Target, a VRR-NUC domain-containing protein from the Terrabacteria group: MKLISWCDQNTDLYPDLALIFAIPSGENRHVLNAIRLKAQGVRPGVPDLCLPVPSGPYHGLYIELKALGGRASKDQSAWIRRLSAAGYRAAVCKGWRAARDVILEYLAASQEQEQPGETEQV

Starting binder: MKRSKEEILKEIKSLIKQIIRAADLIDLYYRRLKEAIGSGDNPKKAKYISKIRKNAERLKRLAERLIKALEELA

Predicted complex (target, then binder):
């Protein structure tokens, strides 16, 4: 809940945050509604949020938000793996502050382009 | 031959934003470093020490550029 508010409040410092959007979930719905939503392209396990901004080697960022005690489902884990193989950064984040930190780290590759010799894998 | 005051102020504003963004990274890497120390994960500890060091060095360079821009404005 607070993550989107934080993004909206910080677009002056981080303009690309304006592009973050939520992906509709099919969770906690009636079976008949699930069939209708599936026909419309809503898929189980797709991450909650997308930031469609390239940064460093990645084409974009997907985030699955979980409560602090939550874990990714099998469908969610499969989506994370497939998105990563497709060249996206995909992360499971427990709580909005963890997601904020992942977004900040993700955007840093773009910001650090001015500095020679920067590596993120040391 | 001097840059306009408007151009200097635009650079100062950009430098301030870059400084704040670098500080945000140091803050998040500090939280991850604390977690790595608490879990005994030595590879992650070394990773986050390095990331903090790199951003601290970047802050130093940004601060030097800011001081020079302020001198040009004076």
């Amino acid at each position: 809940m607070k993550l989107i508010s934080w993004c909206d409040q910080n677009t002056d410092l981080y303009p690309d945050l304006a592009l973050i959007f939520a992906i509709p979930s099919g969770e906690n719905r009636h079976v008949l509604n699930a069939i209708r939503l599936k026909a419309q392209g809503v898929r189980p396990g797709v991450p909650d949020l997308c930031l469609p901004v390239p940064s460093g080697p990645y084409h974009g960022l997907y985030i699955e938000l979980k409560a602090l005690g939550g874990r990714a489902s099998k469908d969610q884990s499969a989506w994370i793996r497939r998105l990563s193989a497709a060249g996206y950064r995909a992360a499971v984040c427990k709580g909005w502050r963890a997601a904020r930190d992942v977004i900040l780290e993700y955007l840093a590759a773009s910001q650090e382009q001015e500095q020679p010799g920067e590596t993120e894998q040391v | 031959m001097k840059r306009s005051k408007e151009e200097i102020l635009k650079e100062i504003k950009s430098l301030i934003k870059q400084i704040i963004r670098a500080a945000d990274l140091i803050d998040l890497y500090y939280r991850r470093l604390k977690e790595a120390i608490g879990s005994g994960d030595n590879p992650k500890k070394a990773k986050y020490i390095s990331k903090i060091r790199k951003n601290a060095e970047r802050l130093k360079r940004l601060a030097e550029r800011l001081i020079k821009a302020l001198e040009e404005l004076a």

All structures and outcomes here are computed, with each effect judged by comparing predicted interfaces rather than by measurement.

## Mutant 1

R21M, D24T and K54W together are predicted to be harmful, and no reliable binding mode emerges. In the starting binder, Arg21 hydrogen-bonds to the backbone of target Leu13, and Asp24 to target Tyr14. Methionine cannot replace the arginine's bond and threonine may not reach the tyrosine, which could explain the loss. Binder Lys54 has no lasting contact to lose.

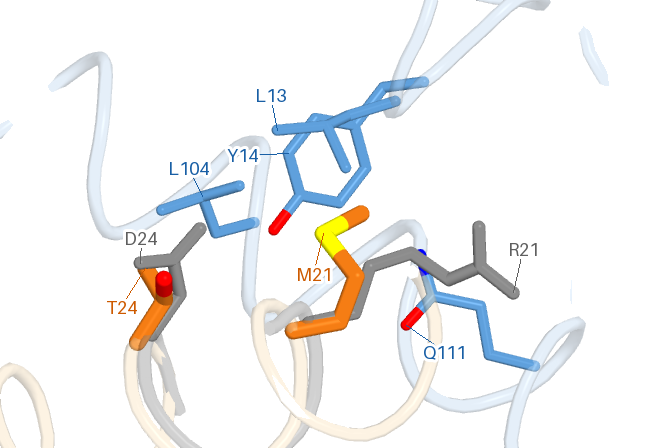
R21M and D24T, overlaid on the earlier pose near target Leu13 and Tyr14, with old side chains gray, new ones orange and target residues blue. Dashes in these pictures mark polar contacts in a single prediction; the text goes by what most predictions agree on, which may be fewer bonds.

## Mutant 2

R32W outperforms the starting binder in silico and becomes the running best. On the binder's first helix, Arg32 forms a salt bridge with target Glu105, whereas tryptophan lies against target Asp101, Val102 and Glu105. The binder repositions, and its Tyr29 gains a hydrogen bond to that glutamate. Broad aromatic packing seems worth more here than the charge pair.

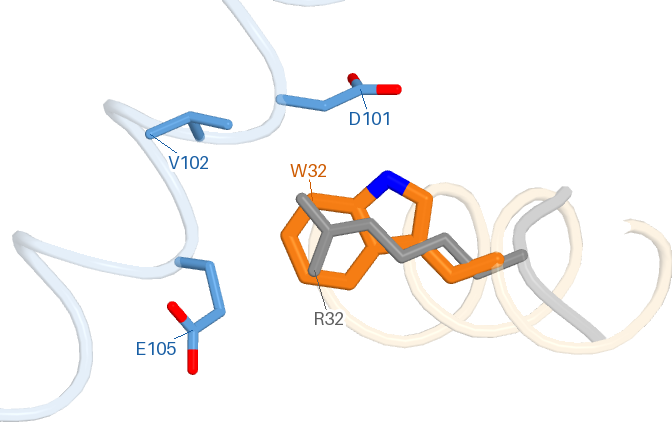
R32W beside target Asp101, Val102 and Glu105.

## Mutant 3

I20L, L28V and R58K bring a predicted gain and are carried forward. Binder Leu20 keeps the contact with target Leu13. The smaller Val28 still meets target Asp101 and Leu104 but gives up Glu105, which binder Leu25 now reaches. Lys58, on the binder's second helix, grazes target Gln111. The fit may be snugger, though no single mutation can be credited.

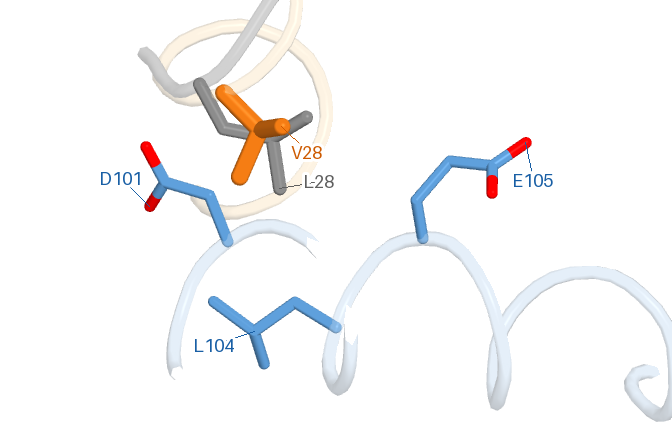
L28V with target Asp101, Leu104 and Glu105.

## Mutant 4

With R21H, K54R, N55Q and K58A, predicted binding is sharply reduced. Binder position 21 trades its hydrogen bond to the target's Leu13 backbone for one to the Leu104 backbone, nestling against Tyr14, Leu107 and Ala108 in an altered pose. Histidine may be too short to preserve the original arrangement. The binder's second-helix mutations only add or remove glancing contacts.

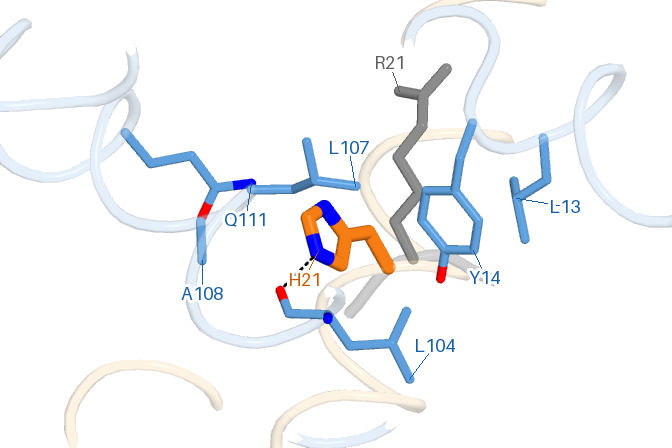
R21H among target Leu13, Tyr14, Leu104, Leu107 and Ala108.

## Mutant 5

D24L, W32R, K51E and K58R are computed to be strongly unfavorable. Binder Leu24 touches target Leu104 but cannot hydrogen-bond to Tyr14. Arg32 regains its salt bridge to target Glu105 at the expense of the tryptophan's packing, while binder Leu25 and Tyr29 lose their contact and hydrogen bond, respectively, with that glutamate. Binder Glu51 also sits near target Glu112, a possible repulsion.

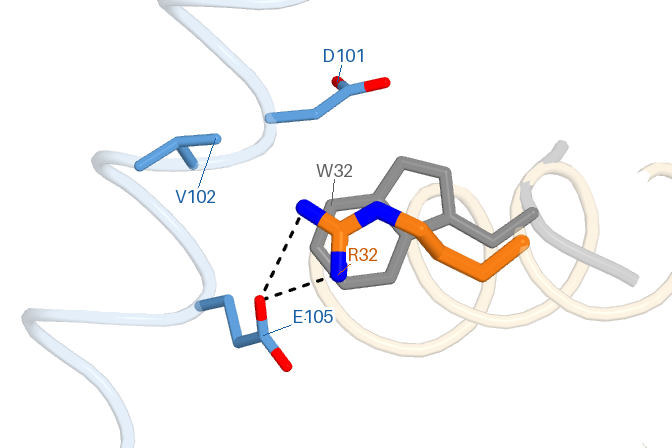
W32R beside target Asp101, Val102 and Glu105.

## Mutant 6

I8L, K10A, Q18R and K60A are predicted to be harmless, but the running best stands. None of the replaced binder residues holds a lasting contact. The new Arg18 forms a salt bridge with target Glu112, with no net benefit.

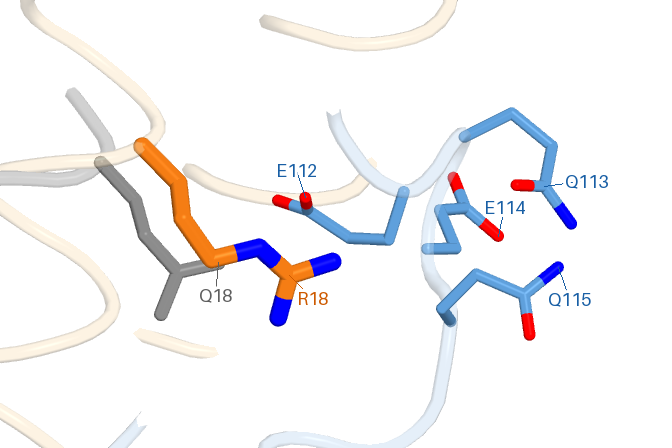
Q18R near target Glu112, Gln113, Glu114 and Gln115.

## Mutant 7

I8L alone leaves predicted binding essentially unchanged and is not kept. The binder settles differently, but neither side chain at its position 8 engages the target.

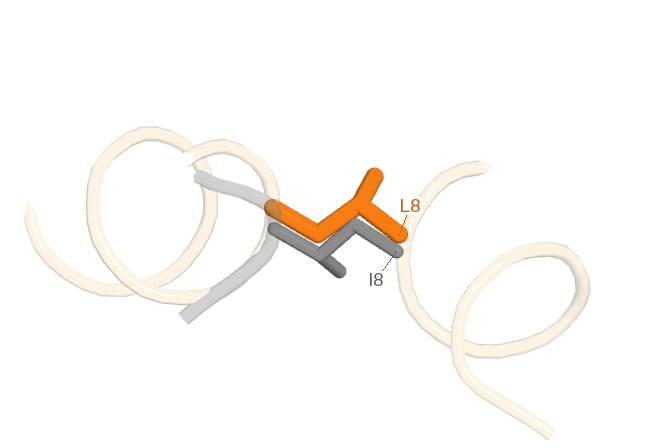
I8L, with no target residue close enough to draw.

## Mutant 8

Q18R alone performs about as well as the running best in silico and is set aside. The pose moves, and binder Arg18 finds no stable partner this time, suggesting that its earlier salt bridge is easily lost.

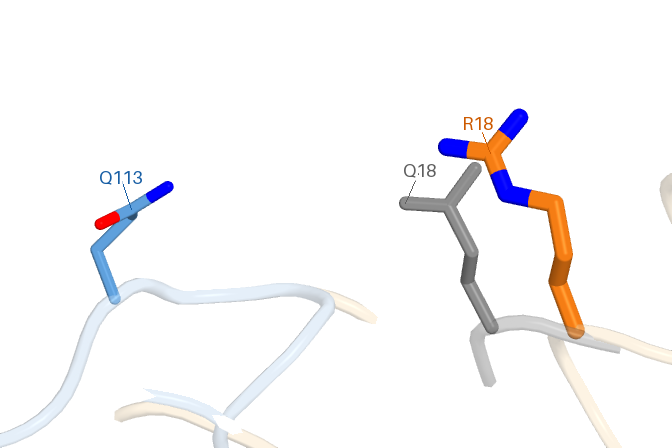
Q18R near target Gln113.

## Mutant 9

E35D is computed to be neutral and is not adopted. It shortens an acidic side chain on the binder's first helix that stays clear of the target in both forms.

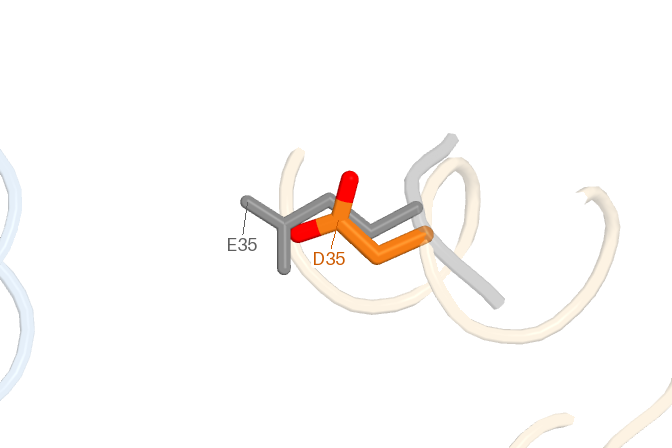
E35D, with no target residue within drawing range.

## Mutant 10

M1P, Q18R and E35D give no appreciable predicted gain or loss, so the running best stays. Neither the binder's N-terminal residue nor its positions 18 and 35 hold on to the target, before or after.

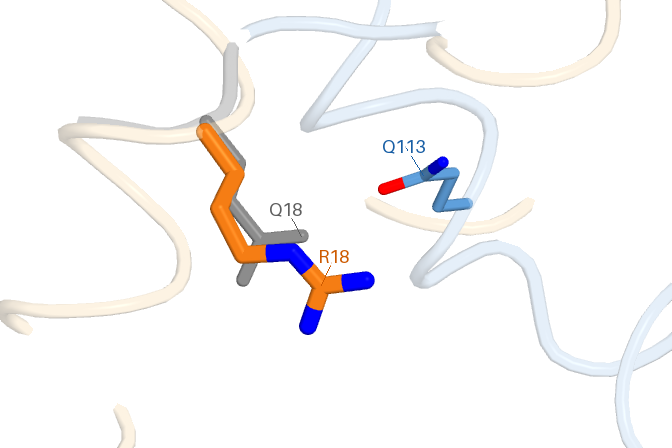
Q18R with target Gln113 nearby.

## Mutant 11

With E11L, Q18R, D27G and Y30S, predicted binding is improved, making this the running best. In a changed pose, binder Arg18 rests against target Glu118 and forms a salt bridge with it. Binder Arg21 gains contact with target Gln111, while binder Leu25 leaves target Glu105.

The other mutated positions remain off the interface. Removing the binder's Glu11 and Asp27 might suit this acidic target surface, but that is an inference. Since Q18R alone is neutral, the gain can be assigned only to the combination.

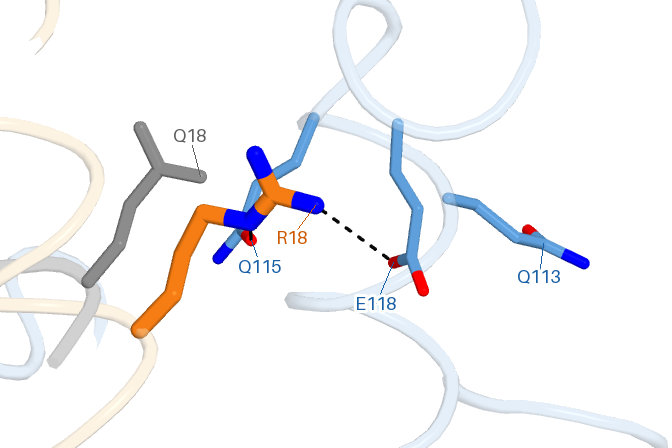
Q18R with target Gln113, Gln115 and Glu118.

## Mutant 12

V28A, Y29R and R31Y produce a large predicted loss, with no dependable placement of the binder. In the running best, Val28 meets target Asp101 and Leu104, Tyr29 hydrogen-bonds to target Glu105, and Arg31 pairs with target Asp101. Disturbing these neighbors together probably undermines the grip on that target helix.

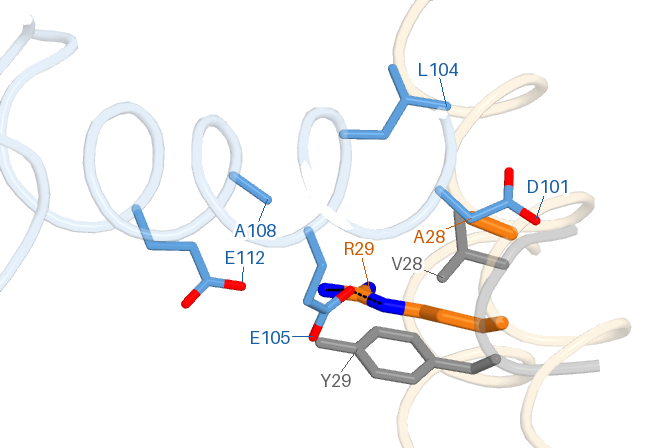
V28A and Y29R near target Asp101, Leu104 and Glu105.

## Mutant 13

L20Y, V28R, R31E and R65E underperform severely in silico, and the complex cannot be modelled with confidence. Larger side chains replace the binder's compact contacts with target Leu13 and Leu104. Charge reversal at binder positions 31 and 65 could also bring repulsion, since the original arginines pair with target Asp101 and brush target Glu118, respectively.

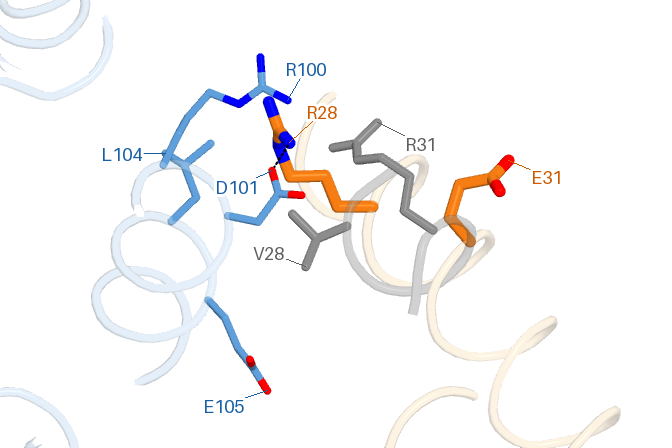
V28R and R31E near target Arg100, Asp101, Leu104 and Glu105.

## Mutant 14

K17M, R31Q and R61L are predicted to be harmful. Binder Met17 keeps the contact with target Leu13 but loses lysine's salt bridge to Asp12. Binder Gln31 only skims target Asp101, and position 61 stays out of contact. The lost charge pairs plausibly outweigh any relief from removing binder Arg31's positive charge near target Arg100.

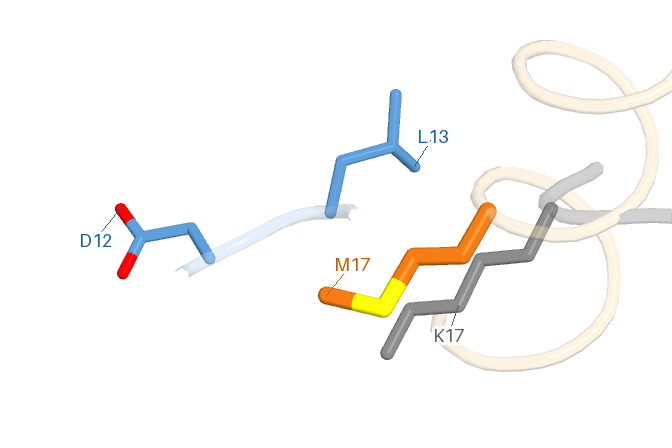
K17M beside target Asp12 and Leu13.

## Mutant 15

D24V, L25I and W32F are computed to be highly unfavorable, leaving the binder's position uncertain. Binder Val24 cannot hydrogen-bond to target Tyr14, Ile25 reshapes the side chain that meets target Ala108, and Phe32 offers less surface than tryptophan. Any of these could contribute.

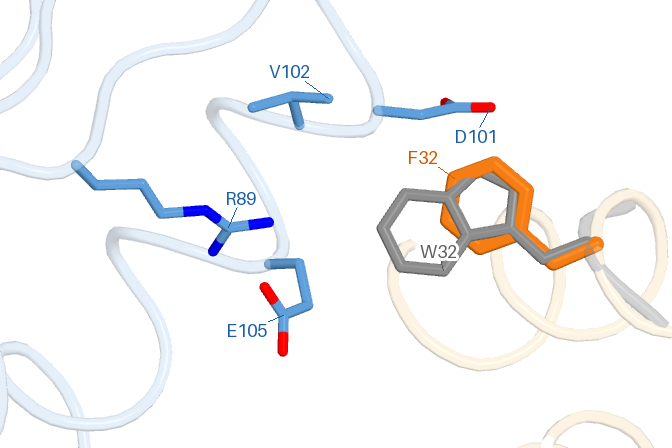
W32F, overlaid on the earlier pose near target Asp101, Val102 and Glu105.

## Mutant 16

S14R, D24L and V28I cause a steep predicted loss. As the binder moves, its Arg14 forms a salt bridge with target Glu118, and its Ile28 and Leu25 reach target Glu105. Binder Leu24 again exchanges the hydrogen bond to target Tyr14 for contact with Leu104. That missing bond is a likely cause, as every mutant lacking binder Asp24 fares worse, though each carries other mutations.

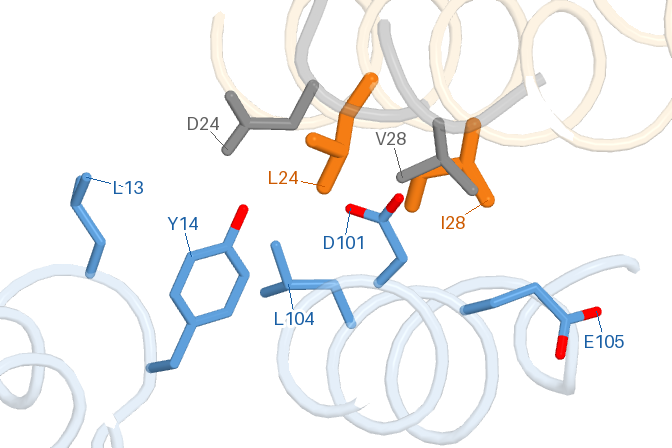
V28I and D24L near target Tyr14, Asp101, Leu104 and Glu105.

## Mutant 17

Y29M, R31G and R65Q reduce predicted binding. Binder Met29 still touches target Glu105 but without a hydrogen bond, Gly31 gives up the salt bridge to target Asp101, and Gln65 loses faint contacts with the target's tail. In the altered pose, binder Leu25 regains target Glu105 while binder Arg21 leaves target Gln111. The lost polar bonds probably account for the decline.

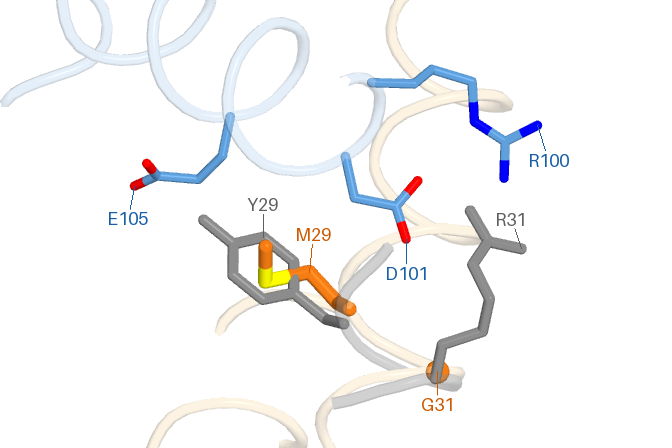
Y29M and R31G near target Arg100, Asp101 and Glu105.

## What the target wants

Mutant 11 is the best design overall, with a confidently modelled interface, and it far outperforms the starting binder in silico. It carries E11L, Q18R, I20L, D27G, L28V, Y30S, R32W and R58K.

Final binder: MKRSKEEILKLIKSLIKRILRAADLIGVYSRWLKEAIGSGDNPKKAKYISKIRKNAEKLKRLAERLIKALEELA

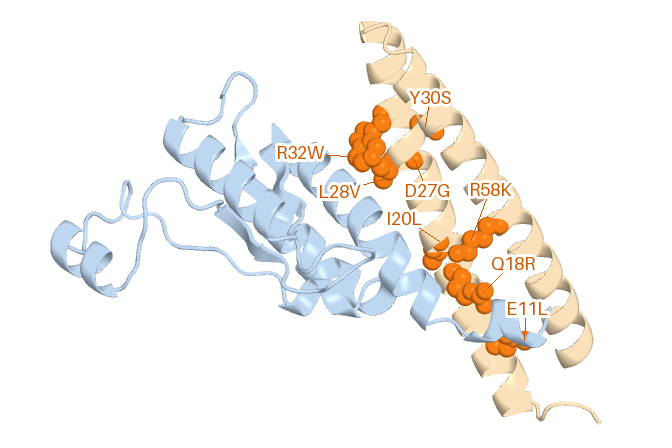
The final complex, with the target pale blue, the binder pale orange and side chains that differ from the start as orange spheres.

The predictions favor an interface carried by the binder's first helix. Toward target Asp12, Leu13 and Tyr14, they favor Lys17 for a salt bridge, an aliphatic residue such as Leu20, and Arg21 and Asp24 for hydrogen bonds.

Along the target helix from Asp101 to Ala108, they favor binder Leu25 and a compact Val28 for packing, Tyr29 for its hydrogen bond to target Glu105, Arg31 for its salt bridge to target Asp101, and a broad aromatic Trp32. Only the tryptophan's benefit is shown in isolation. Binder Arg18 can pair with the target's acidic tail but brings no gain alone.

The predictions disfavor combinations that put hydrophobic residues at binder position 24, replace binder Arg21 or Arg31, or place acidic side chains near the target's carboxylates. Extra contacts elsewhere do not appear to compensate for losing the central hydrogen bonds and salt bridges.